Changes to a minibinder for a winged helix-turn-helix protein

The target is a winged helix-turn-helix domain-containing protein from Oscillospiraceae.

Target sequence: MNERETQKKIILEHLTAGEKLTPADAFRLTGSTRLSARIYDLRRDGYVINTEMITVRNRFGRTATVAQYSMEANSIEQVQ

Starting binder sequence: SRLEKAVEAYEEADEGDEIAGDNVLANMQEYAERGELSKIDPDVISKALAVAKRMDEDRYKALKDRADQ

Structure prediction before any mutation:
């Protein structure tokens, strides 16, 4: 299993567990800076993944808008 | 547009900021999935495609095809 498929599997496992993931979460979990690419792959595999754009703030007050990905409970049920 | 803001953040980021680049692609993909790329300023689309080409050739090709339609 190559690195891309390993990252995809890890991200899918966390989404199906009901976790919401941001790029920082994906980097912590997989070391990858390319969460949107894995979400693209998963959507092509047929998974229904929602995106919410959220504003995050660091301890210095600077903000960024990032994607937060999740799966609906119905979609989680079907994967399992 | 959120895509325009993402491109601006990428342009202001340090060179090689892959997370900022990923955010551009994330936003562009969301507009593409809704069929809304035609609503975006063509200059913004061109800049976002340049980011995609640097970061992810396969997604660049798919996004370019969607943008050209």
């Amino acid at each position: 299993m190559n690195e891309r498929e390993t990252q995809k599997k890890i991200i899918l496992e966390h989404l199906t567990a009901g976790e919401k993931l941001t790029p920082a979460d994906a980097f912590r979990l997989t070391g990858s800076t390319r969460l949107s690419a894995r979400i693209y792959d998963l959507r092509r595999d047929g998974y229904v993944i929602n995106t919410e754009m959220i504003t995050v703030r660091n301890r210095f007050g600077r903000t960024a808008t990032v994607a937060q990905y999740s799966m609906e409970a119905n979609s989680i049920e079907q994967v399992q | 547009s959120r895509l325009e803001k993402a491109v601006e953040a990428y342009e202001e980021a340090d060179e090689g900021d892959e997370i900022a680049g990923d955010n551009v692609l994330a936003n562009m993909q969301e507009y593409a999935e809704r069929g809304e790329l035609s609503k975006i300023d063509p200059d913004v689309i061109s800049k976002a495609l340049a980011v995609a080409k640097r970061m992810d050739e396969d997604r660049y090709k798919a996004l370019k095809d969607r943008a050209d339609q």

All structures and binding outcomes described here come from a predictive model, not from measurement.

The first candidate carries E18K+I19D+E33K. In the starting binder, which serves as the initial reference, Glu18 and Ile19 lie in helix 2 against target Thr33, with Glu18 also hydrogen bonding to it. Further along the helix, binder Glu33 forms a salt bridge with target Arg43. Predicted binding is much weaker, and the model cannot place the candidate reliably. A lysine facing an arginine and a charge replacing a hydrophobic contact are both plausible causes, but their effects cannot be separated.

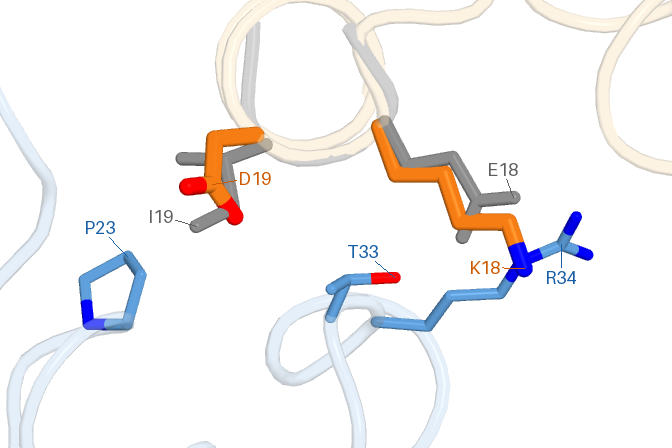
E18K and I19D laid onto the starting pose near target Pro23, Thr33 and Arg34, with old side chains gray, new ones orange and target residues blue. Only one of the repeated predictions is pictured each time, with dashes for its possible hydrogen bonds; the description keeps to bonds found in a majority of the models.

R2A shortens an arginine in binder helix 1 that rests against target Met53. The calculation favors this change, and the candidate becomes the reference. Ala2 makes no consistent contact here, and binder Asp22 loses a backbone hydrogen bond to target Ser36, so the contacts do not explain the gain. A long cationic side chain may simply be a poor fit beside an arginine-rich surface.

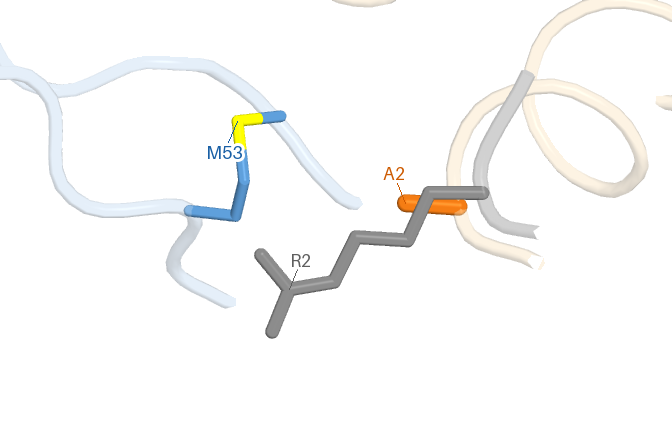
R2A beside target Met53.

N23T+A26I alters the middle of helix 2. Binder Asn23 hydrogen bonds to the backbone of target Thr65 and lies against Val66, while binder Ala26 only grazes target Ser36, Ala67 and Tyr69. The pair is predicted to destabilize the complex severely, and no dependable binding mode emerges. Threonine may be too short to reach the target backbone, isoleucine may crowd the interface, and both β-branched residues suit a helix poorly.

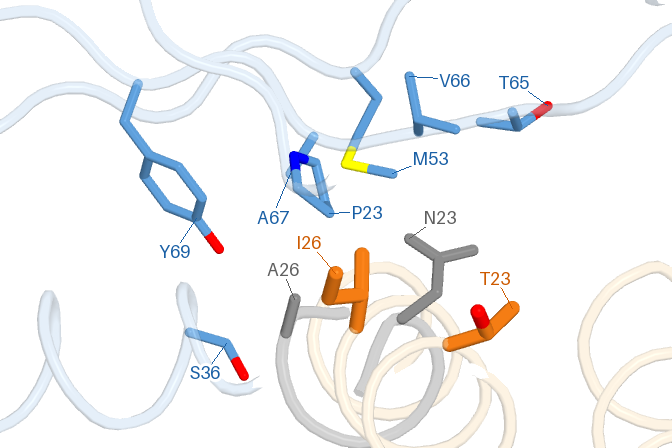
N23T and A26I with target Pro23, Ser36, Met53, Thr65, Val66, Ala67 and Tyr69.

D22S replaces a helix 2 aspartate that sits against target Thr33, Arg34 and Ser36 and hydrogen bonds to both the backbone and the side chain of Ser36. By the model, this candidate is far less likely to bind, and its position on the target is uncertain. Ser36 lies near the start of a target helix, where exposed backbone amides typically welcome a carboxylate. A short, neutral serine probably cannot supply the same anchor.

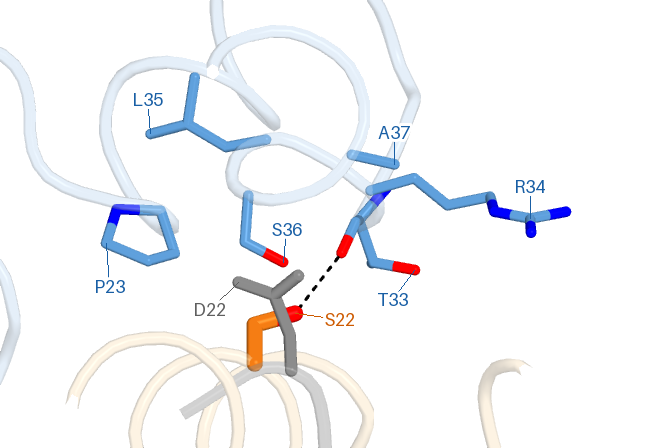
D22S with target Pro23 and the stretch from Thr33 to Ala37.

In E30T, the helix 2 residue replaced is a glutamate that pairs with target Arg43 and both hydrogen bonds to and rests on target Thr51. Predicted binding is weaker. Thr30 contacts target Met53 instead, and this small side chain seems to offer too little in exchange for losing both former partners.

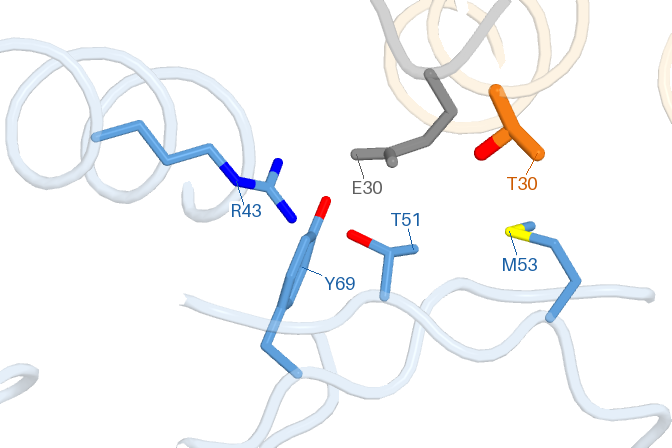
E30T among target Arg43, Thr51, Met53 and Tyr69.

N23A+N27D+Q29E changes three amides in helix 2. Binder Asn23 engages the target's Thr65 backbone and Val66, Asn27 brushes target Met53, and Gln29 lies on target Tyr40. The calculation strongly disfavors the combination and finds no reliable placement for it. Alanine cannot make the side-chain hydrogen bond of Asn23. Both candidates lacking this asparagine fare poorly, which suggests that it matters, although each carries other changes.

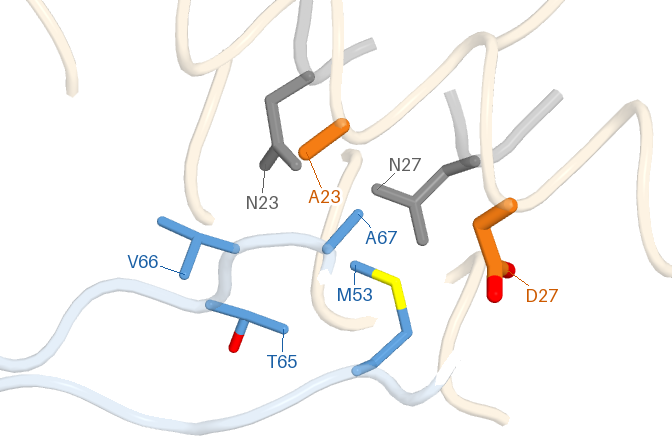
N23A and N27D near target Met53, Thr65, Val66 and Ala67.

R59Q acts on binder helix 4, where Arg59 hydrogen bonds to the side chain and backbone of target Ser36 and lies across Ser36, Ala37 and Tyr40. The change is predicted to stabilize the complex and is carried forward with R2A. Gln59 keeps the Ser36 hydrogen bonds and adds one to target Arg34. Binder Asp22 and Asp58 gain salt bridges to target Arg34 and Arg4, respectively, and binder Met55 settles against Arg34, while the pairing of binder Glu33 with target Arg43 lapses. Glutamine likely preserves the useful polar contacts while removing a positive charge from a region already rich in arginine.

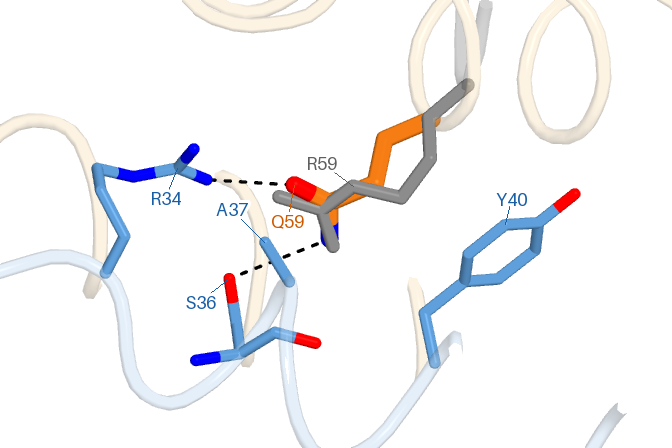
R59Q with target Arg34, Ser36, Ala37 and Tyr40.

D17T changes a binder loop residue that has no persistent contact with the target. The model rates the candidate less likely to bind. Thr17 makes no lasting contact either, leaving the result without a direct explanation. The lost negative charge or an altered loop leading into helix 2 could be responsible.

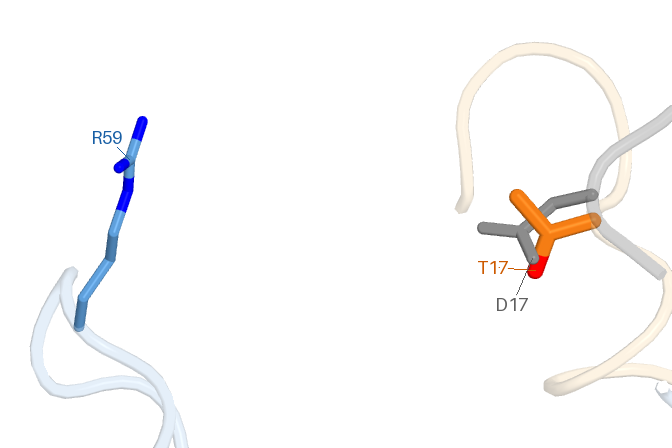
D17T and target Arg59.

In E18D+E30Y+K39E, binder Glu18 starts out hydrogen bonded to target Thr33, Glu30 engages target Arg43 and Thr51, and the loop residue Lys39 has no regular partner. This combination is disfavored by the calculation. Asp18 trades Thr33 for a salt bridge with target Arg34, Tyr30 lies on target Thr51 and Met53, and Glu39 stays clear of the target. Binder Asp22 gains a hydrogen bond to the target Leu35 backbone and binder Glu33 regains Arg43, but Asp22 leaves Thr33, and both Asp22 and binder Asp56 lose salt bridges to Arg34. The rearrangement around Arg34 may cost more than it returns, though no single change can be blamed.

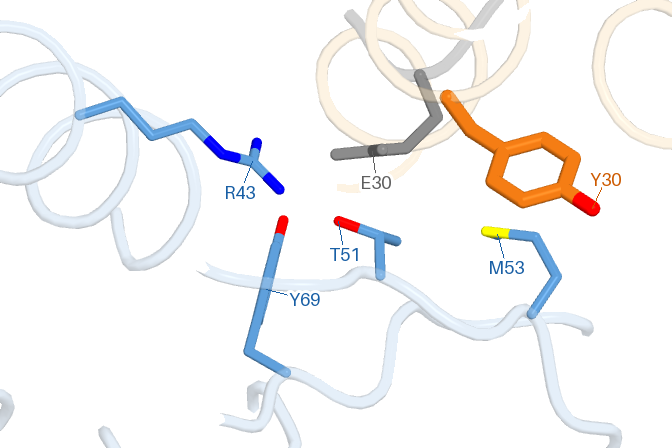
E30Y with target Arg43, Thr51, Met53 and Tyr69.

E18D on its own shortens the binder glutamate that rests on and hydrogen bonds to target Thr33. Predicted binding weakens. Asp18 still touches Thr33 but loses the hydrogen bond, and binder Gln59 loses its bond to the target Ser36 backbone. In this setting, the shorter side chain appears to give up a polar contact without finding a replacement.

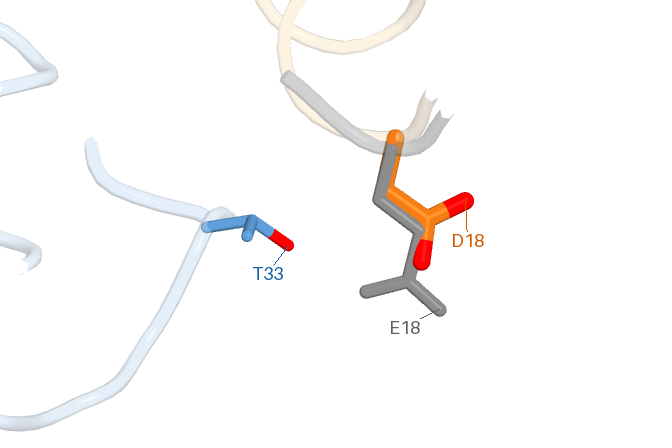
E18D next to target Thr33.

D22I puts a hydrophobic side chain in place of the binder aspartate, which in the current reference hydrogen bonds to target Ser36, pairs with Arg34 and touches Thr33. A large destabilization of the complex is predicted, with no trustworthy binding geometry. Since neither a small polar residue nor a larger nonpolar one substitutes for Asp22, the carboxylate itself is probably what this site requires.

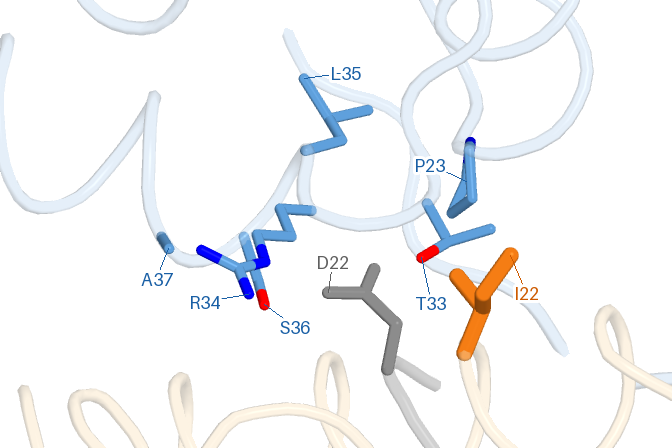
D22I with target Pro23, Thr33, Arg34, Leu35, Ser36 and Ala37.

A2R restores the original arginine in helix 1, where Ala2 of the current reference lies against target Thr65. The calculation disfavors the reversal. Arg2 only skims Thr65, and the result agrees with the earlier comparison at this position. A small neutral side chain probably lets helix 1 sit more comfortably against the target strand.

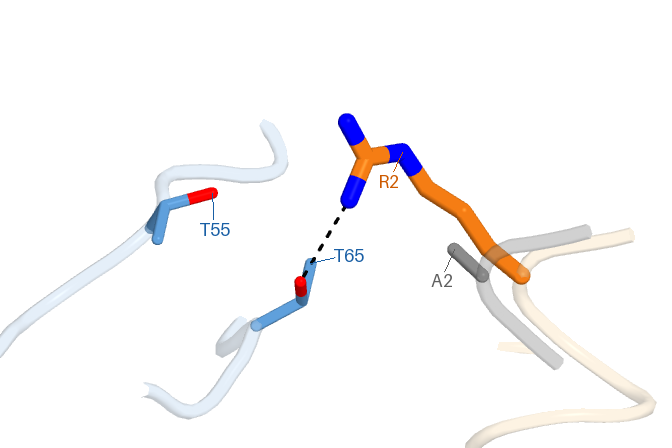
A2R near target Thr55 and Thr65.

E18D+I19F changes the neighboring binder residues that both lie on target Thr33, with Glu18 also supplying a hydrogen bond. Predicted binding is essentially unchanged, and the reference is retained. Asp18 again lacks the hydrogen bond, but Phe19 extends to target Pro23 and Phe27 while keeping Thr33, and binder Asp56 comes to rest on target Arg34. Because E18D alone is disfavored against the same reference, the broader hydrophobic contact of Phe19 appears to offset its cost.

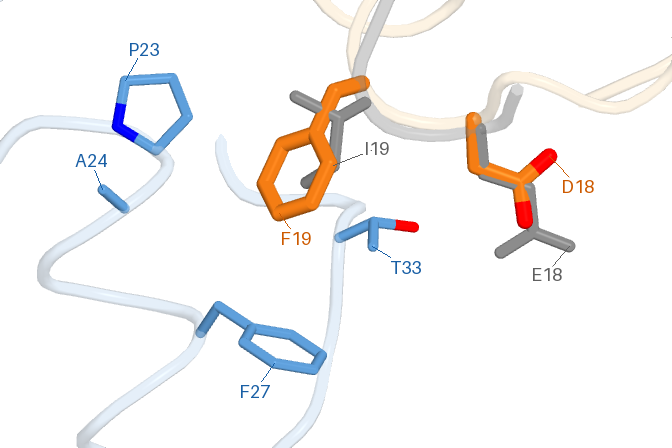
E18D and I19F with target Pro23, Ala24, Phe27 and Thr33.

I19F+K39E replaces binder Ile19, which contacts only target Thr33, and Lys39, which has no consistent partner. By the model, the candidate is more likely to bind, and both changes enter the reference. Phe19 again covers target Pro23, Phe27 and Thr33, although binder Asp22 loses its contact with Thr33. An aromatic ring suits this proline and phenylalanine patch and probably accounts for much of the gain. Glu39 makes no direct contact but could contribute through overall charge.

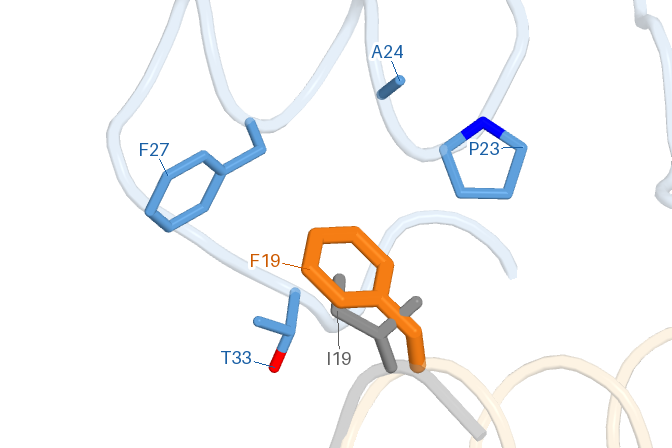
I19F with target Pro23, Ala24, Phe27 and Thr33.

E18D+L25A+E30Y spans helix 2. Binder Glu18 is hydrogen bonded to target Thr33, Leu25 lightly touches target Arg34 and Ser36, and Glu30 engages target Arg43 and Thr51. The set is predicted to stabilize the complex and is adopted. Asp18 now both rests on Thr33 and pairs with Arg34, Ala25 just grazes Ser36, and Tyr30 covers target Thr51 and Met53. Binder Asp22 gives up Arg34 and the Ser36 side chain but regains Thr33 and bonds to the target Leu35 backbone, while binder Asn23 returns to target Val66. E18D and E30Y were part of a disfavored combination earlier, so their value seems to depend on context. The smaller Ala25, the presence of Phe19, or both may let the helix seat differently.

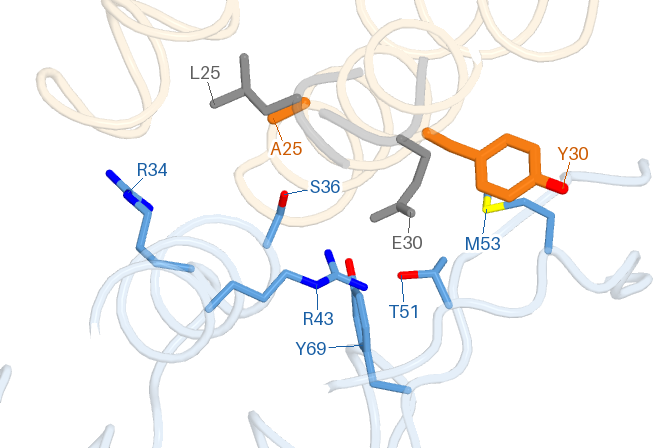
L25A and E30Y with target Arg34, Ser36, Arg43, Thr51, Met53 and Tyr69.

K5R+E33D+A62G involves three binder helices. Lys5 in helix 1 has no lasting contact, Glu33 in helix 2 pairs with target Arg43 in the current reference, and Ala62 in helix 4 rests on target Tyr40. Predicted binding is stronger, and this candidate becomes the reference. Asp33 keeps the salt bridge, while Arg5 and Gly62 make only glancing contacts with target Thr65 and Tyr40, respectively. These modest differences neither explain the gain nor show which change produces it.

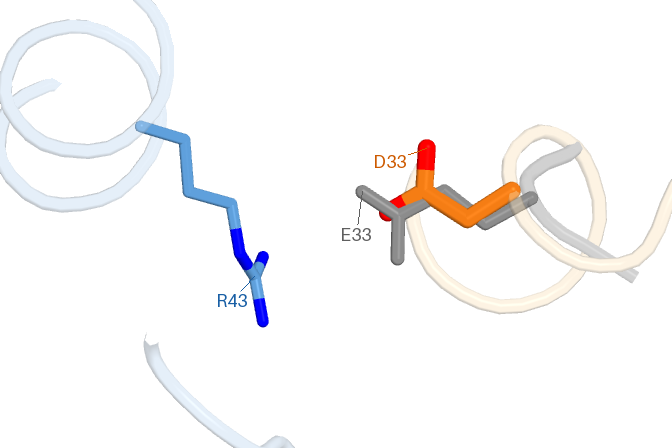
E33D and target Arg43.

A26L enlarges a helix 2 residue whose backbone hydrogen bonds to target Ser36. The calculation strongly disfavors it. Leu26 keeps that bond and reaches target Met53 and Ala67, but binder Asn23 loses target Val66, Asn27 loses its hydrogen bond to the target Thr65 backbone, and Tyr30 loses target Thr51. The added bulk probably wedges helix 2 away from the target strands, consistent with the poor result for the candidate containing Ile26.

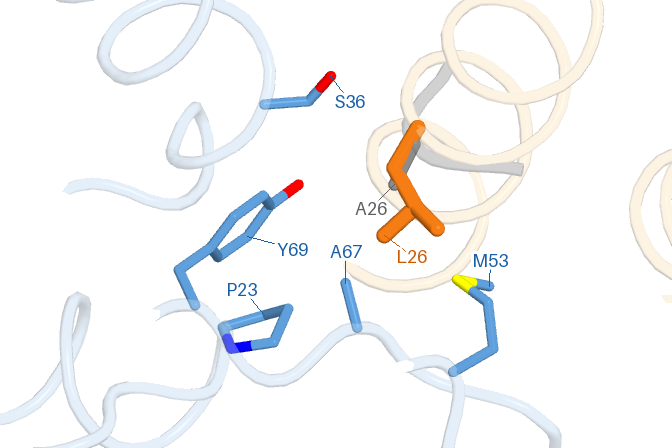
A26L among target Pro23, Ser36, Met53, Ala67 and Tyr69.

The best design overall carries R2A+K5R+E18D+I19F+L25A+E30Y+E33D+K39E+R59Q+A62G. Its predicted binding is much stronger than that of the starting binder, and its interface is modelled with confidence.

Final binder sequence: SALERAVEAYEEADEGDDFAGDNVAANMQYYADRGELSEIDPDVISKALAVAKRMDEDQYKGLKDRADQ

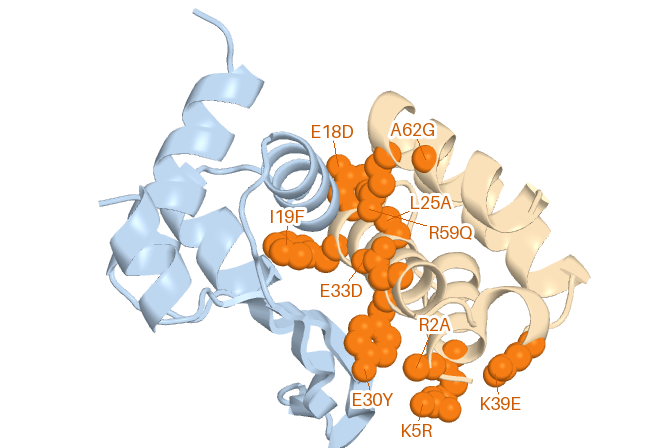
The final complex, with the target pale blue, the binder pale orange and side chains that differ from the start shown as orange spheres.

The predictions favor an interface carried by binder helix 2. It needs an aspartate at position 22 to hydrogen bond to the backbone of target Leu35 and Ser36, and a small residue at 26 to allow close approach. Asparagines at 23 and 27 bond to the target Thr65 backbone and appear worth keeping, though neither is tested alone. Phenylalanine at 19 suits the patch formed by target Pro23, Phe27 and Thr33. Tyrosine at 30, on target Thr51 and Met53, and aspartate at 18 are favored only alongside Phe19 and Ala25.

Around this core, the model favors neutral residues over arginine at binder positions 2 and 59, with alanine against target Thr65 and glutamine against target Ser36 and Tyr40. Acidic binder residues meet the target's arginines: Glu12 pairs with Arg62, Asp18 with Arg34, Asp33 with Arg43, Asp56 with Arg4 and Arg38, and Asp58 with Arg4, although the last two aspartates also lie near the like-charged target Asp41. The predictions argue against replacing Asp22, adding bulk at 26, placing threonine at 17 or 30, and introducing positive charge directly opposite the target's arginines.